# A minibinder on a lysozyme inhibitor, one change at a time

The target is the membrane-bound lysozyme-inhibitor of c-type lysozyme from Roseobacteraceae, and the binder is a 66-residue helical minibinder. The site poses a mixed chemical problem. Three basic residues, R36, R107 and K109, lie close to a small, mostly nonpolar stretch, M42, C43 and A44. Farther along, F87, I63 and Y103 offer greasy surface, while S47, D64 and Q66 ask for hydrogen bonds. A binder has to satisfy charge, grease and polarity side by side.

Every structure and every effect below is computed with a structure prediction model; nothing here is measured. "The parent" is the best design so far, and each round is compared with it.

Target sequence: MNTLAFKSTLLAAALTCGASVAAAGTLRCLAQEQCRGDAEAMCAPSSLEIEVRKQNGYNRLWIDKQGPYSADYSLEGSDKRWRVEAFGGQHRLDLKADGQFVYLGNRGKRYSGQCEGQV

Starting binder, the first parent: MEKVDPRELTDEELVARLEEIEAKQFATGLSFTEVANAYGWTYQDIHEVFERMARLGDEEAYDAPI

Folding the sequences together gives this model.
């Protein structure tokens, strides 16, 4: 039995365990659907990406790779909410405990999908 | 799509172009940035377009495209 192979495997596993800490400060959301507000919502697939980080106690969002935008965070029961005031309007990201999100943009725009990670 | 510098567009032309981008997002599933890049718009161009539309939106119903 080759004992050197076992030791190398164990060392690599220990290093990967340390790397998991880097994901704790980032929430990444990928939209699956985009909808437009009117009498009946019109919906289509979406590739919109949203990233959330906490930096020096501030909540920051990147929306469609634009940003960062400063956000006000609140906890609504078990749901998390970030509000961004930008471009003359109010924008909101709502995150459920199961990782589903809704992003409300301007002009009745709504995006929904799944987030991974945490802030 | 025809490449156009957004700084060369009038306000009305810019609004029309933004409505076209929104229609393409809905038809294709691409994001605003992905469609705008096809017009040759950079990150900075997109940022400046959003800022310009926010200034115009004070008197109109139009806000940022996202």
């Amino acid at each position: 039995m080759n004992t050197l192979a076992f030791k190398s495997t164990l060392l690599a596993a220990a290093l990967t365990c340390g790397a998991s800490v880097a994901a704790a400060g980032t929430l990444r959301c990928l939209a699956q659907e985009q909808c437009r507000g009117d009498a009946e919502a019109m919906c289509a697939p979406s590739s919109l990406e949203i990233e959330v980080r906490k930096q020096n106690g501030y909540n920051r969002l990147w929306i469609d790779k634009q940003g960062p935008y400063s956000a006000d965070y609140s906890l609504e029961g078990s749901d998390k909410r970030w509000r961004v005031e930008a471009f003359g309007g109010q924008h909101r990201l709502d995150l459920k405990a199961d990782g589903q999100f809704v992003y409300l943009g301007n002009r009745g725009k709504r995006y929904s999908g799944q987030c991974e990670g945490q802030v | 799509m025809e490449k156009v510098d957004p700084r060369e567009l009038t306000d009305e032309e810019l609004v029309a172009r933004l409505e076209e981008i929104e229609a393409k997002q809905f038809a294709t599933g691409l994001s605003f940035t992905e469609v705008a890049n096809a017009y040759g718009w950079t990150y900075q161009d997109i940022h400046e377009v959003f800022e310009r539309m926010a200034r115009l939106g004070d008197e109109e119903a139009y806000d940022a495209p996202i």

1. Round one makes the changes E22A and A64I. In the parent, E22 on helix 1 forms salt bridges with the target's R107 and K109, and A64 on helix 4 packs against F87. The E22A/A64I form of the binder is predicted to grip the target less tightly, so the parent stays. A22 keeps only a backbone hydrogen bond to R36, while I64 packs on N106 and makes backbone hydrogen bonds to N106 and K109. Losing a negative charge that faces basic residues probably hurts, though the two changes are not separated.

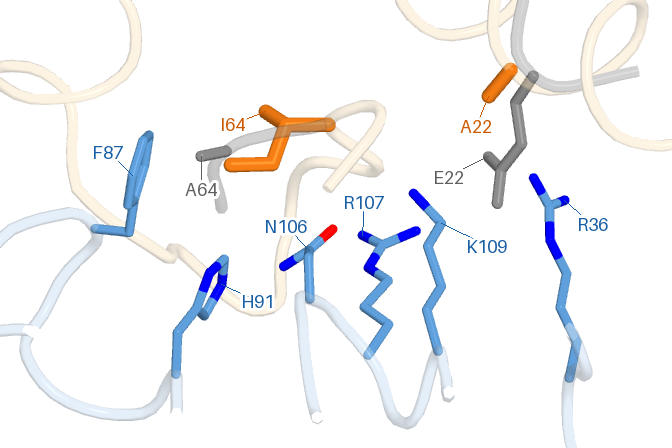
E22A and A64I near the target's R36, N106, R107 and K109, with old side chains in gray, new ones in orange and target residues in blue. These views use one predicted model apiece and draw its polar contacts as dashes; the description keeps to bonds found in a majority of the models.

2. Round two makes the changes E22H, E34R and D63I. E22 holds its salt bridges, E34 on helix 2 hydrogen-bonds to the target's S47, and D63 on helix 4 packs on N106. Carrying all three, the complex is predicted to be far less stable than the parent's, which stays. The model finds no dependable placement for this variant, so there are no new contacts to read. Removing three acids beside a basic surface is a likely problem, but no single change can be blamed.

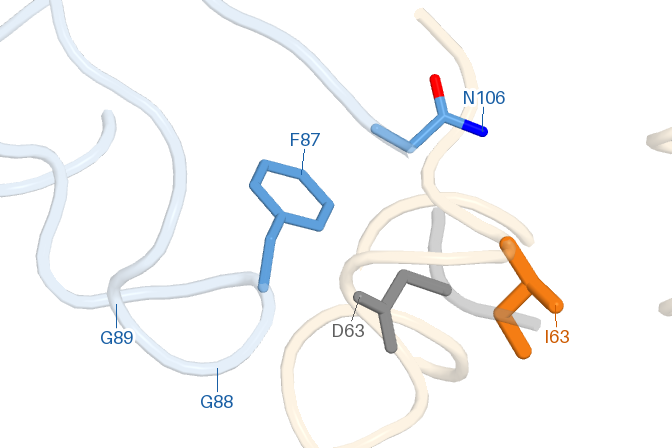
D63I beside the target's F87, G88, G89 and N106.

3. Round three makes the changes Q25T, F26L, A64Y and P65E. Q25 gives a backbone hydrogen bond to Q34; F26, also on helix 1, covers R36, M42, C43 and A44; A64 touches F87; P65 has no lasting contact. For this variant, we'd expect binding to be much weaker than the parent's, and the parent stays. Again the docked arrangement is uncertain. Leucine lacks the aromatic ring that F26 lays over the nonpolar stretch, which may matter, but four changes are mixed here.

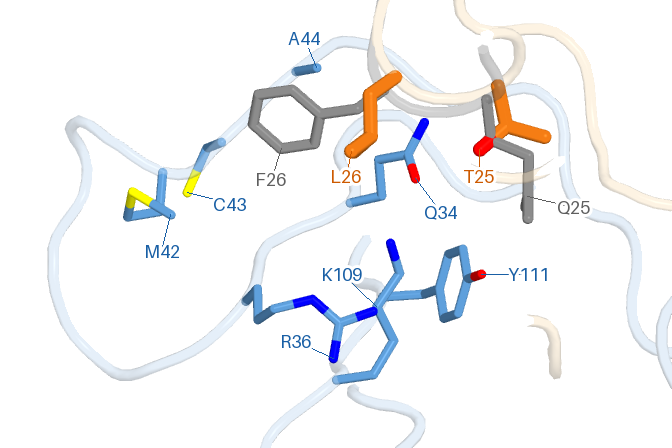
Q25T and F26L near the target's Q34, R36, M42, C43 and A44.

4. Round four makes the changes T33H, E51Q and A64R. T33, on helix 2, hydrogen-bonds to D64 through both its backbone and its side chain, while E51 on helix 3 and A64 pack on F87. Incorporating these changes is predicted to reduce affinity sharply; the parent stays. No trustworthy pose emerges. Histidine is much larger than threonine and may not fit the same hydrogen-bonding spot, though the other two changes could be at fault.

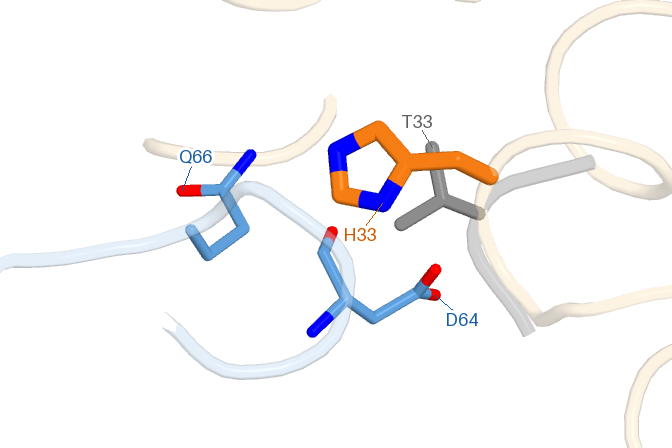
T33H beside the target's D64 and Q66.

5. Round five makes the changes Y62K and A64Y, both on helix 4. Y62 has only a slight contact with R107, and A64 packs on F87. With the pair, this binder is predicted to grip the target better, and it becomes the parent. K62 makes no lasting contact, and Y64 only grazes N106 and R107. Elsewhere, F26 gains C35 and D63 gains R107, while I66 loses I63 and Y103. These modest exchanges don't clearly explain the gain.

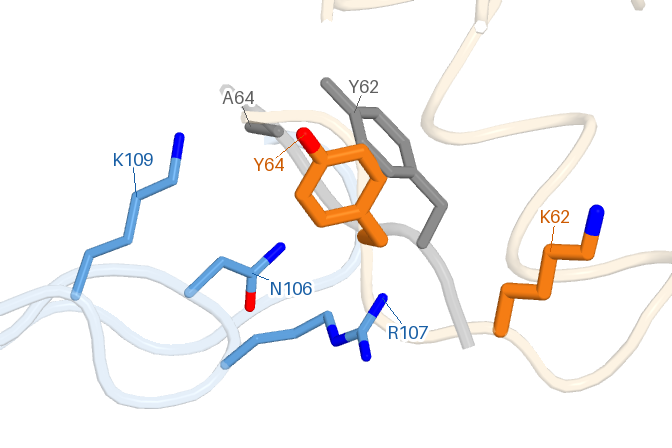
Y62K and A64Y near the target's N106, R107 and K109.

6. Round six makes the changes F26E, Y43T, F50V and E51L. F26 now covers Q34, C35, R36, M42, C43 and A44. On helix 3, Y43 packs on Q66 and its side chain hydrogen-bonds to the backbone of G67, F50 packs on F87, and E51 is idle. The F26E/Y43T/F50V/E51L form is predicted to grip the target far less tightly, so the parent stays. The model cannot place it with confidence. A charged glutamate is probably a poor substitute for a ring over M42 and A44, but its share of the loss is unknown.

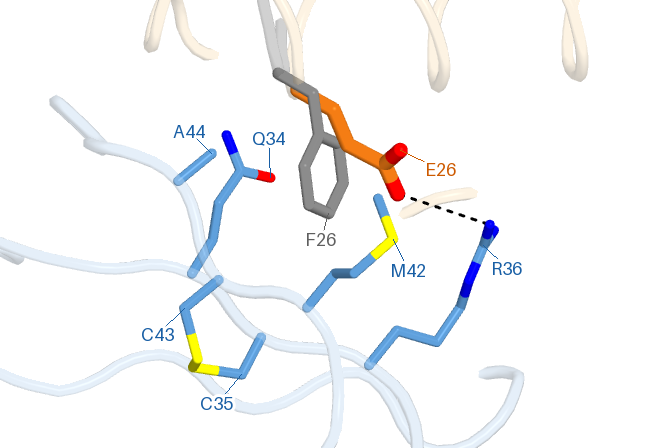
F26E over the target's Q34, C35, R36, M42, C43 and A44.

7. Round seven makes the changes E22D, F50V, P65D and I66N. E22 now packs on R36 and forms a salt bridge with it, F50 packs on F87, and P65 and I66 have slight contacts around N106. Carrying these changes, the complex is predicted to be less stable than the parent's, which stays. D22 bridges both R36 and K109, and V50 still reaches F87, but D65 and N66 hold nothing steadily. F26 also loses C35, and D63 loses R107, while M53 gains N106 and R107. Making the tail more polar may weaken its hold.

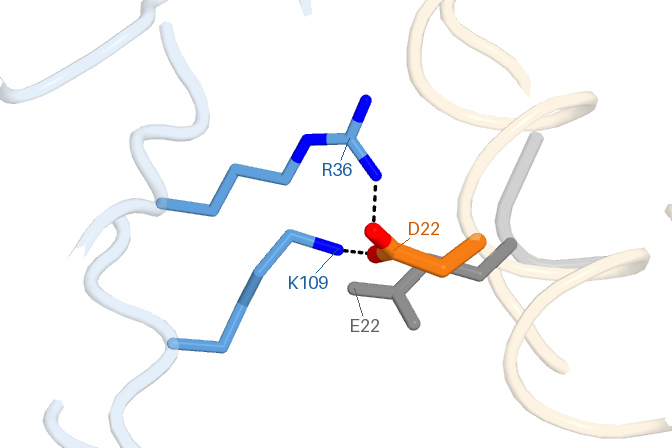
E22D facing the target's R36 and K109.

8. Round eight makes the changes F26Y, E34P and Y64F. F26 sits over its nonpolar stretch, E34 hydrogen-bonds to S47, and Y64 grazes N106 and R107. For this variant, we'd expect binding to be much weaker than the parent's, and the parent stays. Its position on the target is unresolved. Proline has no polar side chain with which to replace E34's bond to S47, a plausible cost, although F26Y may contribute too.

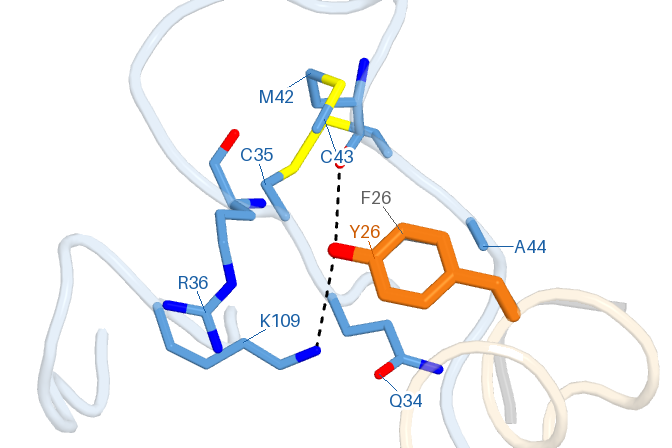
F26Y over the target's Q34, R36, M42, C43, A44 and K109.

9. Round nine makes the changes F26W, E34Q, D58N and P65F. F26 and E34 have the contacts just described, D58 grazes G88, and P65 grazes N106. Incorporating these changes is predicted to boost affinity, and the variant becomes the parent. W26 keeps all of F26's contacts and adds K109, and Q34 keeps S47. N58 touches nothing steadily. F65 now packs on I63, Y69, F87 and H91, with a backbone hydrogen bond to N106. D63 gains a backbone hydrogen bond to R107, and I66 gains I63 and a backbone hydrogen bond to Y103. The larger aromatic surface at 26 and 65 likely helps, though the four changes arrive together.

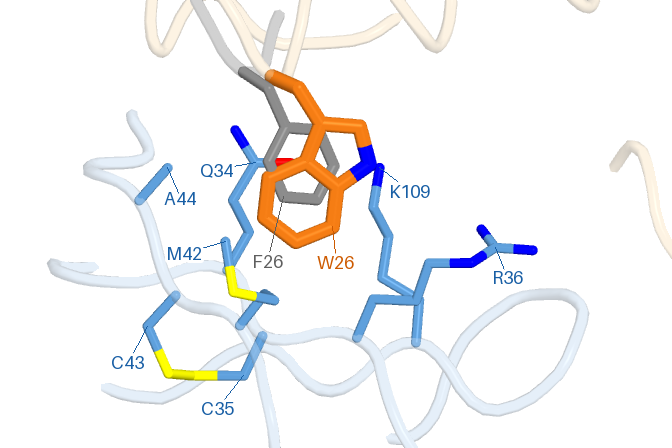
F26W over the target's Q34, M42, C43, A44 and K109.

10. Round ten makes the changes E22K, W26Y and Y64K. E22 now forms salt bridges with R36 and R107, W26 covers the stretch from Q34 to A44 and reaches K109, and Y64 packs on R107. With all three, this binder is predicted to grip the target much worse, and the parent stays. The model offers no reliable pose. Two new lysines beside the target's arginines should repel them, which probably contributes.

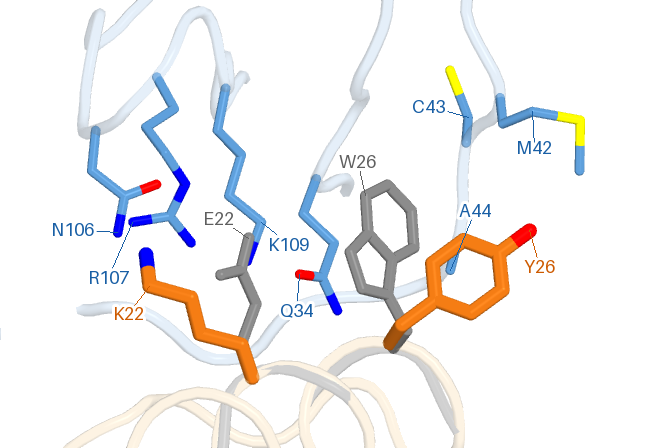
E22K and W26Y near the target's Q34, M42, A44, R107 and K109.

11. Round eleven makes the changes G29K, A54V and F65R. G29, in the loop after helix 1, exchanges backbone hydrogen bonds with S47; A54 packs on F87; F65 packs on I63, Y69, F87 and H91. The G29K/A54V/F65R form is predicted to grip the target far less tightly, so the parent stays. Where it would sit is unclear. Arginine puts a charge where F65 had an aromatic ring against largely nonpolar neighbors, a likely but unisolated cause.

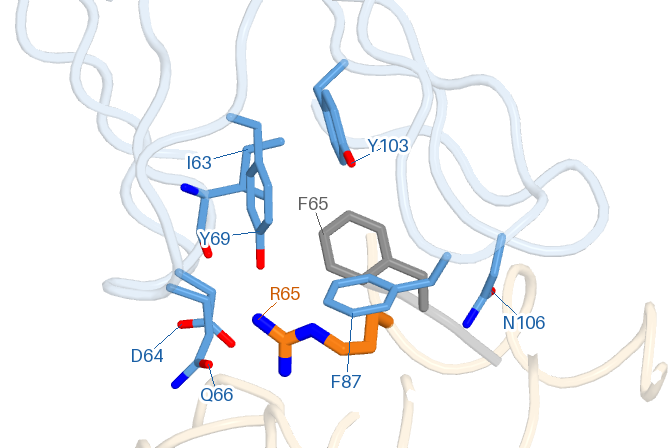
F65R among the target's I63, Y69, F87, Y103 and N106.

12. Round twelve makes the changes T10S, Q34E, F50H and K62Y. T10 and K62 have no lasting contacts, Q34 hydrogen-bonds to S47, and F50 packs on F87. Carrying these changes, the complex is predicted to be far less stable than the parent's, which stays. This time the pose is readable: S10 is still idle, E34 keeps S47, H50 keeps F87, and Y62 packs on G88 with a backbone hydrogen bond to N106. I66 gains F87 and backbone bonding with N106, but H47, E51 and A54 all lose F87. That thinner cover may cost something, yet it hardly accounts for so large a drop.

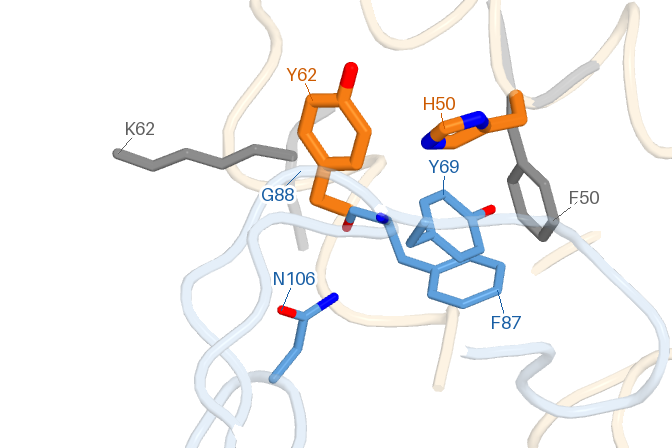
F50H and K62Y near the target's Y69, F87, G88 and N106.

13. Round thirteen makes the changes F50Y, E51Q and A54S, all on helix 3 and all at residues that pack on F87. For this variant, we'd expect binding to be much weaker than the parent's, and the parent stays. Y50 keeps F87 and adds a side-chain hydrogen bond to the backbone of G88, but Q51 and S54 let go. H47 also loses F87, and F65 loses I63. T33 gains Q66, I66 gains F87, and D63's backbone bond moves from R107 to K109. The more polar helix face may suit F87's ring less well.

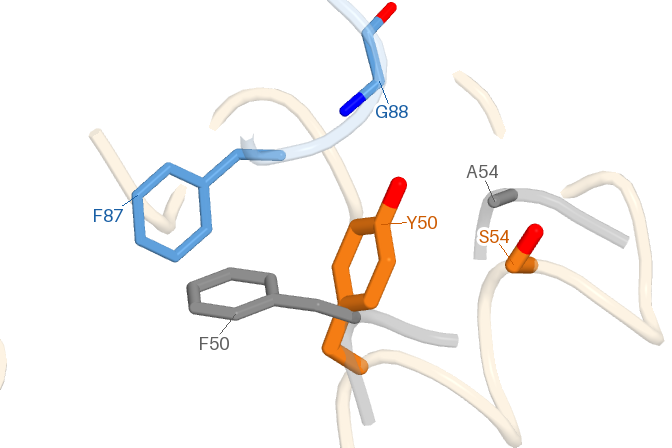
F50Y and A54S beside the target's F87 and G88.

14. Round fourteen makes the changes Q25M and F50H. Q25 gives its backbone hydrogen bond to Q34, and F50 packs on F87. Incorporating the pair is predicted to reduce affinity, so the parent stays. Both residues keep their listed contacts. I66 gains L48, F87 and H91, while H47, E51 and A54 lose F87. The contacts pull both ways and don't settle the cause.

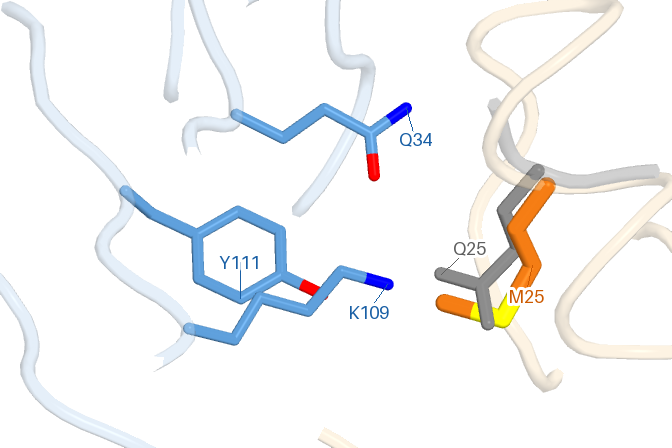
Q25M near the target's Q34, K109 and Y111.

15. Round fifteen makes the changes E19K, E22D and F50H. E19 has no lasting contact, E22 bridges R36 and R107, and F50 packs on F87. With these changes, this binder is predicted to grip the target better, and it becomes the parent. K19 remains idle, D22 bridges R36 alone, and H50 stays on F87. Q25 now bonds to Q34 through its side chain instead of its backbone, Y43 shifts from Q66 and G67 to K65, and E59 gains a backbone hydrogen bond to R107. The gain is not obvious from this trade.

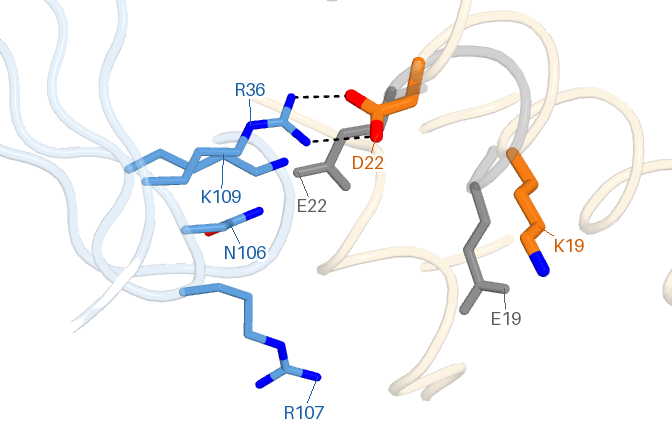
E19K and E22D near the target's R36, N106, R107 and K109.

16. Round sixteen makes the changes F32Y and F65W. F32 grazes D64, and F65 packs on F87 with a backbone hydrogen bond to K109. The F32Y/F65W form is predicted to grip the target far less tightly, so the parent stays. Y32 gains a backbone hydrogen bond to D64, and W65 repeats F65's contacts. Nothing lost explains the drop; tryptophan's extra bulk is one possibility.

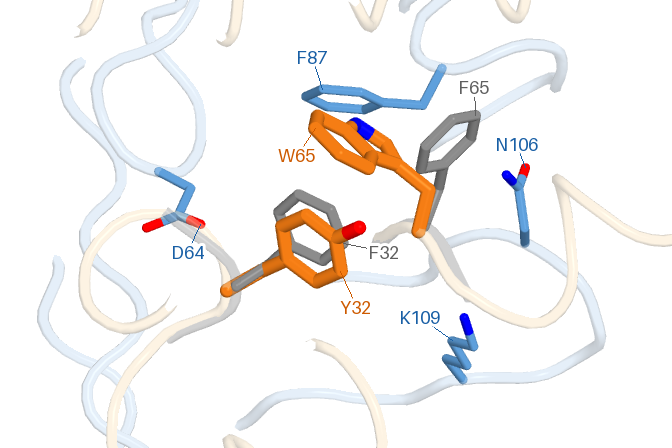
F32Y and F65W near the target's D64, F87, N106 and K109.

The parent from round fifteen is therefore the overall best, predicted to bind far better than the starting design. It carries E19K, E22D, F26W, E34Q, F50H, D58N, Y62K, A64Y and P65F.

Final binder: MEKVDPRELTDEELVARLKEIDAKQWATGLSFTQVANAYGWTYQDIHEVHERMARLGNEEAKDYFI

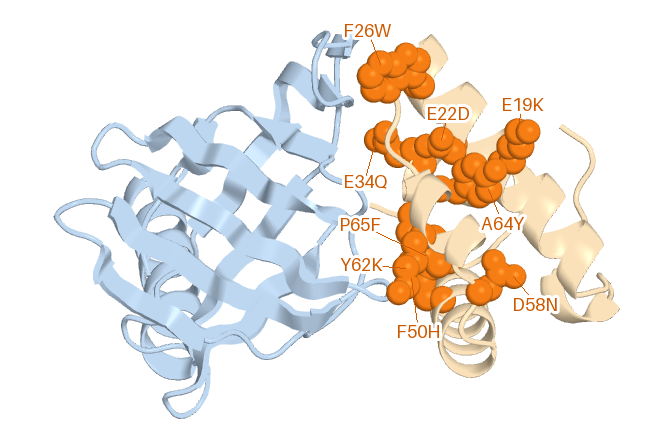
The whole final complex, with the target in pale blue, the binder in pale orange and the changed side chains as orange spheres.

What does this target want from a binder? The predictions favor an acid at position 22, facing R36 and its basic neighbors: glutamate and aspartate both appear in parents, while alanine, histidine and lysine appear only in weaker variants. Position 26 favors a large nonpolar aromatic over M42, C43 and A44. Phenylalanine and tryptophan serve there; leucine, glutamate and tyrosine all fall in losing combinations.

Around F87, phenylalanine at 65 looks favorable, and its arginine and tryptophan replacements fare badly in company. Position 50 accepts phenylalanine or histidine, but histidine's value depends on its partners, since it appears in two losing rounds and one winning one. Small, nonpolar A54 is best left alone on present evidence, and I66 supplies broad nonpolar contact in the final model. For the polar edge, the predictions favor keeping G29 by S47 and T33 by D64.

The main thing to avoid is new positive charge at 22 or 64, close to the target's arginines and K109. This isn't a ban on lysine: K19 and K62 both belong to the final design. Since every round combines changes, these preferences are good hypotheses to test one residue at a time, and whether the binder truly binds remains unknown.